An aspartate sits at the rim of a methionine-rich patch on the target, a nucleotidyltransferase from the Patescibacteria group, placing a hydrogen-bond acceptor beside an oily, mostly helical surface. The binder is a miniprotein of 81 residues. All structures and binding outcomes described here are computed predictions, and none has been measured experimentally.

Target sequence: MKRNPKLFIADIFESIELIEKHINGLTYNEFLKDITAQDAVIRRFEIIGEATKNVPDYIKQEHMQIPWKQMAGMRDMLTHEYFGIVTKRIWDTIKKDLPKLKKQIEKILEEFKIS

Starting binder sequence: MRKLTKRERLRRRYKKYFISGIKVLIKLAEKGNEEDFNFILMNFMAAQFFPEEYDELEEMVENGDYDLEIIKEILERVKEK

Modelled complex:
């Protein structure tokens, strides 16, 4: 059982990088047809969701602009029942929000290095 | 006694998340700090259930013209639905 919060933050950061890698060079229509990329992205969001649940509250309170509750619930959004609508929202999240989240998570990791 | 569908259960959950996110937006707007706001990530599942409220908030974020009284009004509308 991992108790070091740096490891959970690192898991989030790595998962964001891998999502970016999996969709690199794809259009939305190509992503819709690429089941391998979709499955890879879904797995990374599941890892983000689990890691976020283990992030201590004091870190979350210091970084309230990060939507920790929504990140922890990302696994729930990935049901096949809503796939068409959910896929567009996943794509929008990757394109519009993940770059900002990546920088915010990186700042948290840098805080651990200074200590 | 009526059983909730999976969609109704998800709506209840993402309503709660949406309300939480709007409250954070209000706190950030009160401080004059709208930078680094991850609006789409905060609310993307809620947009399926509250499309009008999501679109109103998204327009504010994209325009950068935050109106705290309107955001508070939107919060109350979501709570009532």
């Amino acid at each position: 059982m991992k108790r070091n919060p740096k490891l959970f933050i690192a898991d989030i950061f790595e998962s964001i990088e891998l999502i970016e890698k999996h969709i690199n060079g794809l259009t939305y229509n190509e992503f819709l047809k690429d089941i391998t990329a979709q499955d890879a992205v879904i797995r990374r969001f599941e890892i983000i969701g689990e890691a976020t649940k283990n992030v201590p509250d004091y870190i979350k309170q210091e970084h309230m602009q990060i939507p920790w509750k929504q990140m922890a619930g990302m696994r729930d959004m990935l049901t096949h029942e809503y796939f068409g609508i959910v896929t567009k929202r996943i794509w929008d999240t990757i394109k519009k929000d993940l770059p900002k989240l990546k920088k915010q998570i990186e700042k948290i990791l840098e805080e651990f290095k200074i200590s | 006694m009526r059983k909730l569908t999976k969609r109704e259960r998800l709506r209840r959950r993402y309503k709660k998340y949406f309300i939480s996110g709007i409250k954070v937006l209000i706190k950030l707007a009160e401080k004059g700090n709208e930078e680094d706001f991850n609006f789409i990530l905060m609310n993307f599942m809620a947009a399926q259930f509250f499309p009008e409220e999501y679109d109103e908030l998204e327009e504010m974020v994209e325009n950068g013209d935050y109106d705290l009284e309107i955001i508070k009004e939107i919060l109350e509308r979501v709570k009532e639905k």

The aspartate is target D97, and in the starting model it hydrogen-bonds to the backbone of binder I40 and L41. These belong to the binder's second helix, which lies across target P67, M74, M77 and T93, with the first helix and the connecting loop alongside. Each candidate is compared with the template, the best design up to that point.

## Candidate 1

The first replacements are R13K, G21N and L41A. Binder R13 forms a salt bridge with target D76, G21 grazes target Q70, and L41 rests against target P67, M74, T93 and D97. The combination is predicted to destabilize the complex and is dropped. No reliable bound arrangement emerges, so new contacts cannot be assigned. Alanine probably leaves a hollow where leucine sits, although the other replacements may contribute.

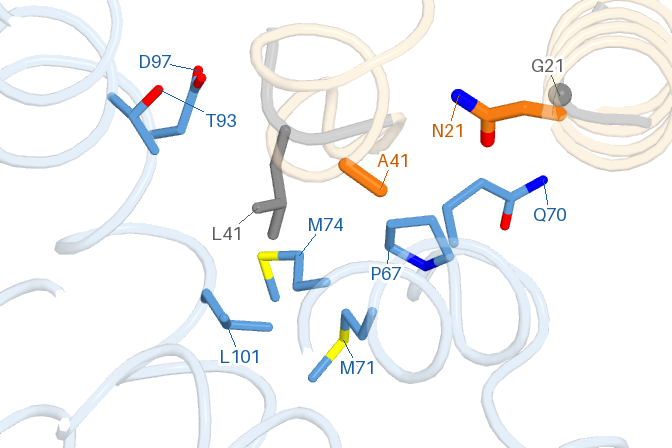
Binder L41A and G21N near target P67, Q70, M74 and D97, with old side chains in gray, new ones in orange and target residues in blue. Each close-up shows one of several predicted models, with close polar atoms joined by dashes; the text follows the consensus of the predictions, so the two can differ.

## Candidate 2

D36S, N38K and I40R alter the loop and second helix. Binder D36 and N38 hydrogen-bond to target Q104, N38 also touches target P67, and I40 lies against target D92 and K96. Destabilization is predicted, and the template stands. The binder's placement is uncertain, but the added positive charges may be unwelcome near target K96 and K100.

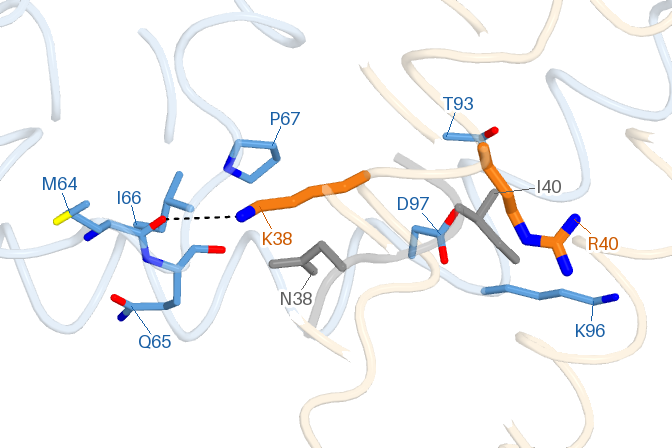
Binder I40R and N38K with target P67, K96 and D97.

## Candidate 3

I40A alone shortens the binder side chain that meets target D92 and K96. It is predicted to destabilize the complex and is set aside. Although the model cannot place this variant securely, the result suggests that position 40 needs nonpolar bulk as well as its backbone hydrogen bond.

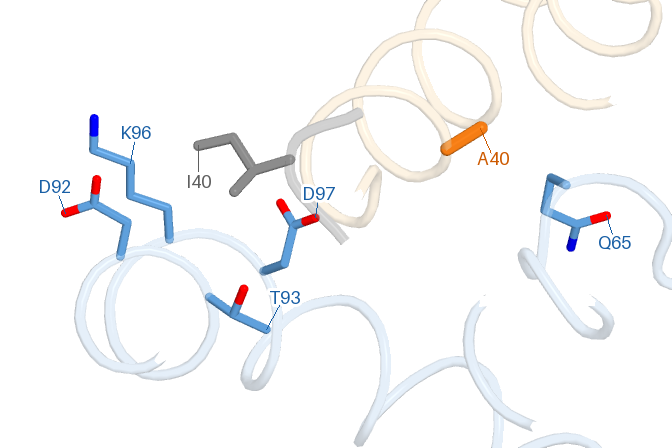
Binder I40A, laid onto the template's pose, with target D92, T93, K96 and D97.

## Candidate 4

This candidate combines S20E, D36T, F44Q and M45F. Binder S20 brushes target K69, the D36 backbone bonds to target Q104, F44 covers target M74, M77 and R89, and M45 touches target M77. Together they are predicted to destabilize the complex, so none is adopted. No dependable geometry results. Putting polar glutamine against the methionines is a plausible cost, though it is not tested separately.

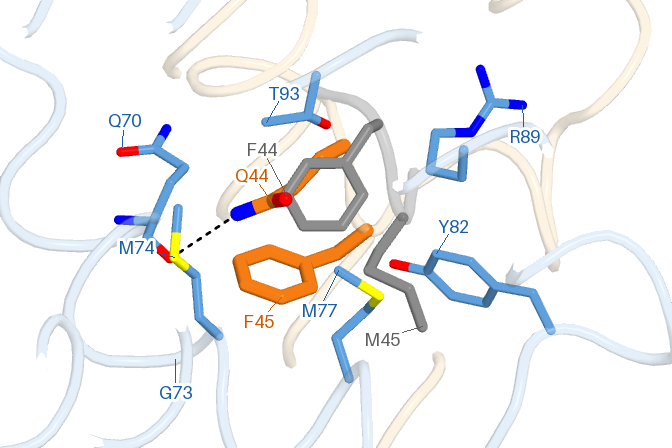
Binder F44Q and M45F with target M74, M77 and R89.

## Candidate 5

L10I, I40V and M42Q come next. Binder L10 has no lasting partner, I40 meets target D92 and K96, and M42 lies on target P67 and Q70. The prediction is a destabilized complex, leaving the template unchanged. The binding mode is unresolved, but a smaller residue at 40 and a more polar one at 42 could both erode hydrophobic contact.

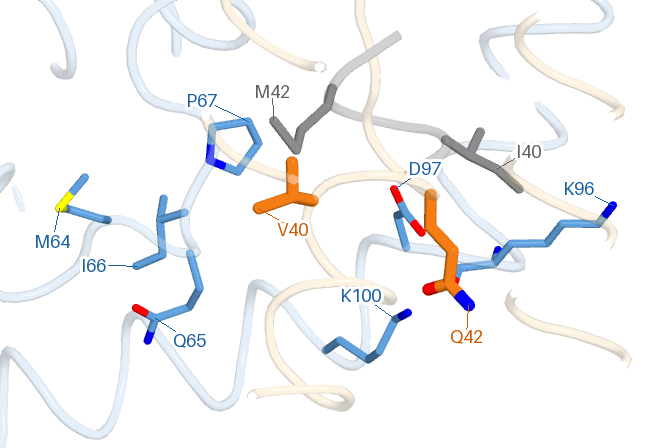
Binder I40V and M42Q, superimposed on the template's pose, with target P67, K96 and D97.

## Candidate 6

F39Y adds a hydroxyl to a binder ring that only skims target D97. This replacement is predicted to destabilize the complex and is not retained. The variant has no trustworthy placement, and the slight original contact does not explain the result.

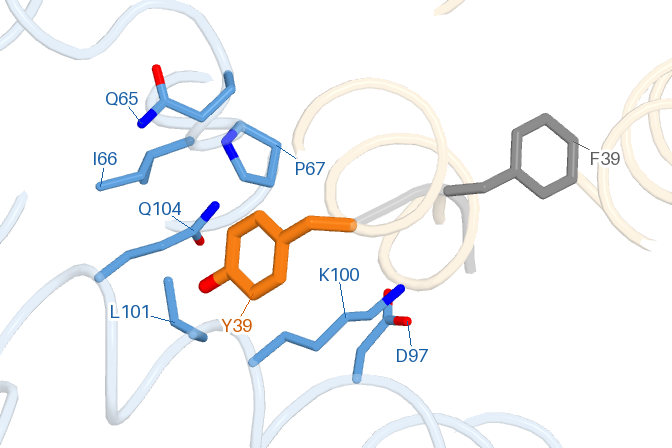
Binder F39Y, laid onto the template's pose, with target D97, K100 and L101.

## Candidate 7

N33R, N38L, M45F and A47W are made together. Binder N33 has no persistent contact, N38 meets target P67 and Q104, M45 touches target M77, and A47 just reaches target R89. The set is predicted to stabilize the complex and becomes the template.

Binder L38 now nestles among target P67, D97, K100 and L101, while R33 hydrogen-bonds to target Q65. Binder F45 lies over target Q70 and G73, and W47 leans on target R89. The salt bridge from binder R13 to target D76 is lost. Leucine suits the proline and leucine beside it, and tryptophan offers arginine a broad face, so added burial probably outweighs that loss. No single replacement can take the credit.

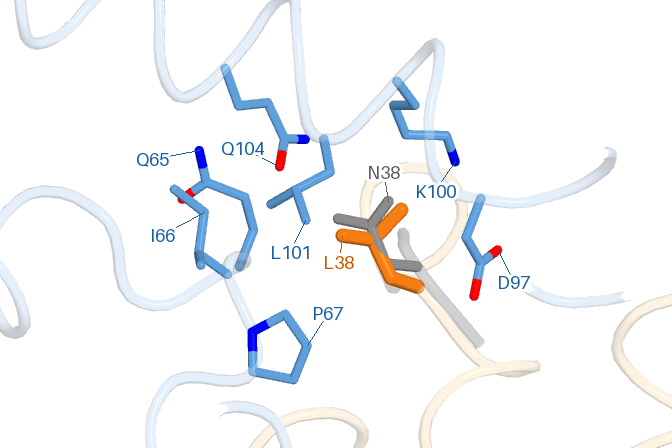
Binder N38L with target P67, D97, K100 and L101.

## Candidate 8

The replacements are L10Y, S20D and Q48K. In the current template, binder L10 lacks a regular partner, S20 hydrogen-bonds to target Q70, and Q48 rests on target Y82. Stabilization of the complex is predicted, and all three are carried forward.

Binder Y10 reaches target H80 and D20 forms a salt bridge with target K69, whereas K48 holds no steady contact. Binder F44 gains target L78, and both F44 and F45 reach target V86. The charge pair and wider aromatic packing may share the benefit.

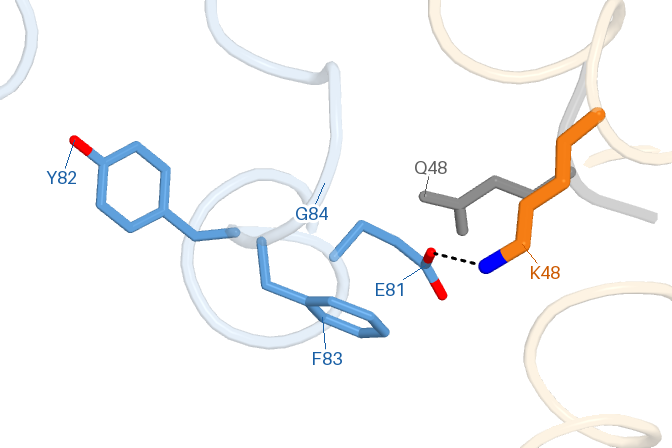
Binder Q48K with target E81, Y82 and F83.

## Candidate 9

I40L moves a branch in the binder side chain lying against target D92, T93, K96 and D97. Predicted stability is essentially unchanged, and the template keeps isoleucine. Leucine retains the same partners and backbone bond, suggesting that either shape fits. Elsewhere, binder L41 gains target L101 and binder E62 pairs with target K96, without evident benefit.

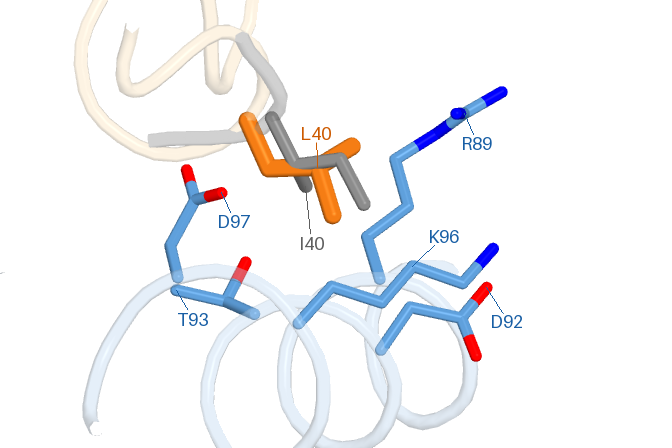
Binder I40L with target D92, T93, K96 and D97.

## Candidate 10

E73D shortens an acidic residue in the binder's fourth helix that has no regular contact with the target. The complex is predicted to be about as stable as before, and the replacement is not taken up. Aspartate likewise finds no partner, which probably explains the indifference, although a salt bridge appears between binder E62 and target K96.

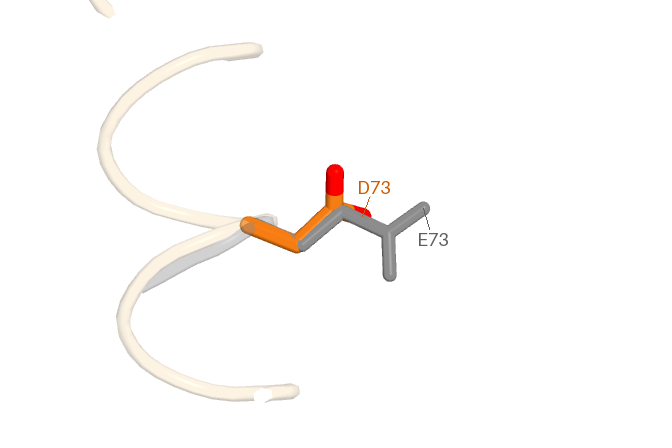
Binder E73D, with no target residue near enough to draw.

## Candidate 11

Y54F removes the hydroxyl from a tyrosine in the binder's third helix that lightly touches target R89. It is predicted to destabilize the complex severely, and tyrosine stays. F54 makes no lasting contact and the binder shifts, separating its K27 and L28 from target M64 and its D36 from target Q65. The hydroxyl may help orient the binder, though so faint a contact does not fully explain the size of the effect.

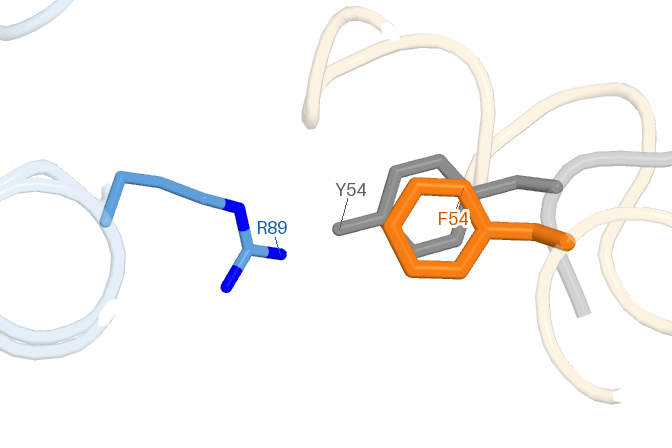
Binder Y54F with target R89.

## Candidate 12

F37Y adds a hydroxyl to a binder loop residue whose backbone hydrogen-bonds to target K100. The change is predicted to stabilize the complex and enters the template. Y37 itself only grazes target K100. Farther away, binder Y14 hydrogen-bonds to target H80, and binder F45 trades target V86 for H80. A subtle reseating is possible, but the local contacts offer no explanation.

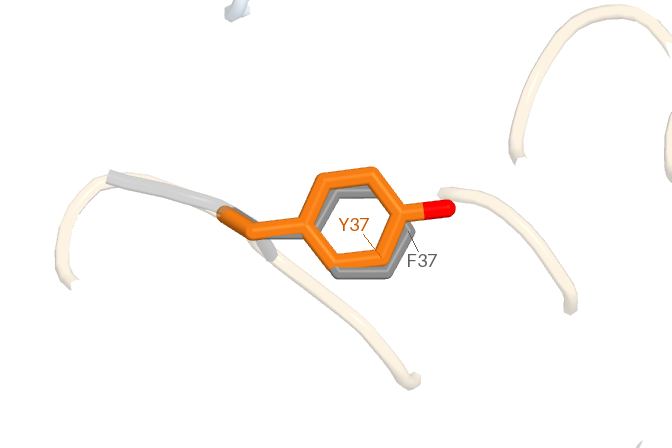
Binder F37Y, with no target residue within drawing range.

## Candidate 13

F39W, I40L, Y54D and E62Q are combined. Binder F39 and E62 skim target D97 and K96 respectively, I40 sits against target D92, T93, K96 and D97, and Y54 now hydrogen-bonds to target R89. A large destabilization is predicted, and the candidate is discarded. Its bound arrangement is unreliable. Since I40L alone was neutral and Y54F was costly, losing the tyrosine is a likely cause, perhaps together with the change at position 39.

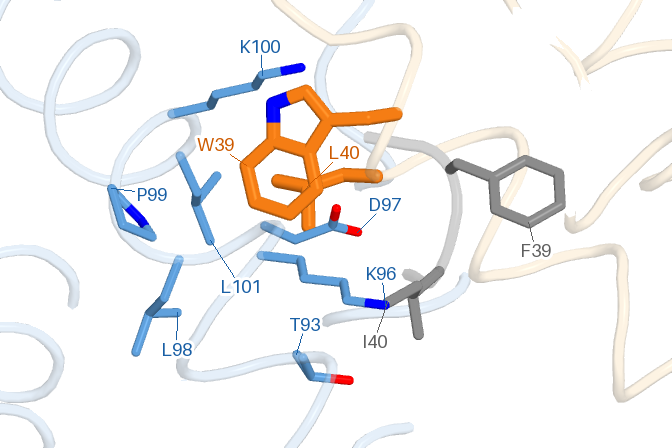
Binder I40L and F39W, overlaid on the template's pose, with target T93, K96, D97 and K100.

## Candidate 14

This candidate carries L38N, I40G, M42Q and F44L. Binder L38 contacts target P67, D97, K100 and L101, and I40 lies beside target T93 and K96. Binder M42 meets target P67 and Q70, while F44 covers target M77, L78 and R89. The replacements are predicted to destabilize the complex greatly and are rejected. No clear binding mode remains. Each removes nonpolar surface, and glycine may also loosen the helix, but these effects cannot be separated.

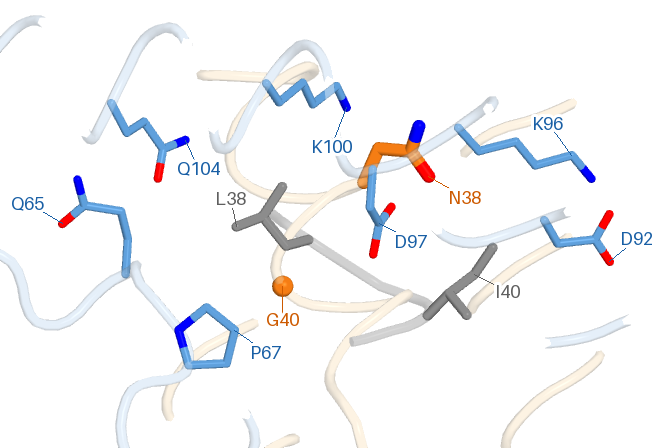
Binder I40G and L38N, laid onto the template's pose, with target P67, K96, D97 and K100.

## Candidate 15

Here the replacements are E35Y, F45V and Y54R. The backbone of binder E35 bonds to target K100, F45 touches target M77, H80 and F83, and Y54 bonds to target R89. The complex is predicted to be strongly destabilized, so the template holds. The model cannot settle the binder's position. Valine may be too short to substitute for the ring, and arginine could repel target R89.

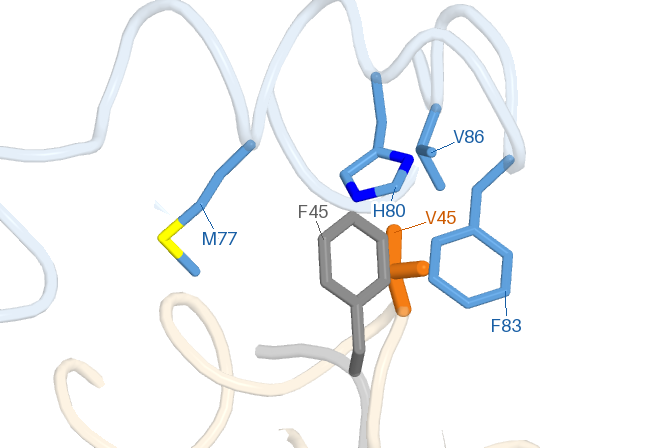
Binder F45V, superimposed on the template's pose, with target M77, H80, F83 and V86.

## Candidate 16

R13K, Y17Q, A29V and I40L are introduced together. Binder R13 and A29 have no stable partners, Y17 lies on target K69, and I40 contacts target D92, T93, K96 and D97. The combination is predicted to stabilize the complex, and all four are kept.

Binder L40 preserves those contacts, Q17 brushes target K69 and Q70, and K13 and V29 remain unengaged. Binder W47 gains target I85, while binder K6, R7 and Y10 leave target Y82. Because I40L was neutral on an earlier template, the gain may depend on its companions, but the contacts do not show how.

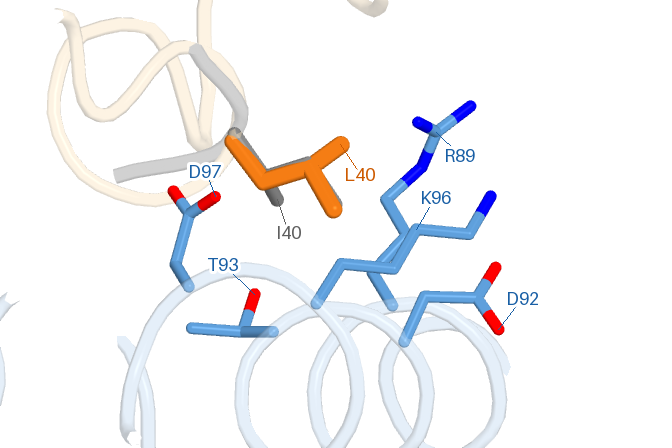
Binder I40L with target R89, D92, T93, K96 and D97.

## The resulting design and the target's preferences

Candidate 16 is the best design overall, with a confidently modelled interface. Relative to the start, it carries L10Y, R13K, Y17Q, S20D, A29V, N33R, F37Y, N38L, I40L, M45F, A47W and Q48K, which together are predicted to stabilize the complex greatly.

Final binder sequence: MRKLTKRERYRRKYKKQFIDGIKVLIKLVEKGREEDYLFLLMNFFAWKFFPEEYDELEEMVENGDYDLEIIKEILERVKEK

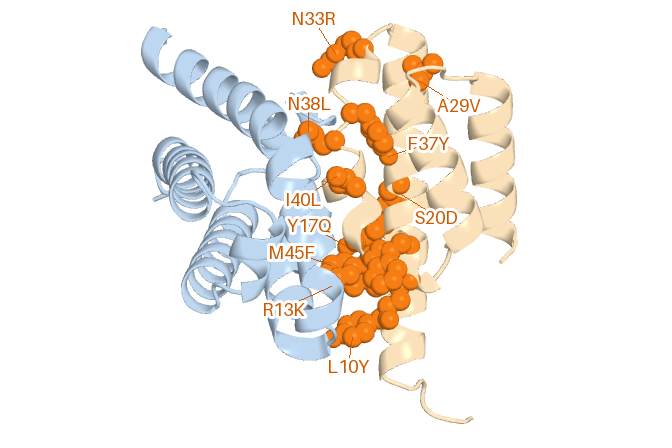
The whole final complex, with the target in pale blue, the binder in pale orange and side chains that differ from the start as orange spheres.

The predictions favor a hydrophobic ridge along the binder's loop and second helix, secured by backbone hydrogen bonds to target D97 and Q70. It has leucine at 38 against target P67 and L101, leucine or isoleucine at 40 beside target T93 and K96, leucine at 41 on target M71 and M74, and methionine at 42 on target P67. Aromatic residues extend it, with binder F44 on target V86, R89 and I90, F45 on target M77, and W47 on target I85 and R89.

Around this ridge, the favored binder has aspartate at 20 opposite target K69, tyrosine at 54 bonded to target R89, tyrosine at 37 and phenylalanine at 39. Single replacements argue against alanine at 40, tyrosine at 39 and especially loss of the hydroxyl at 54. The combined replacements suggest, less directly, avoiding small or polar side chains along the ridge and positive charges facing the target's lysines and arginine.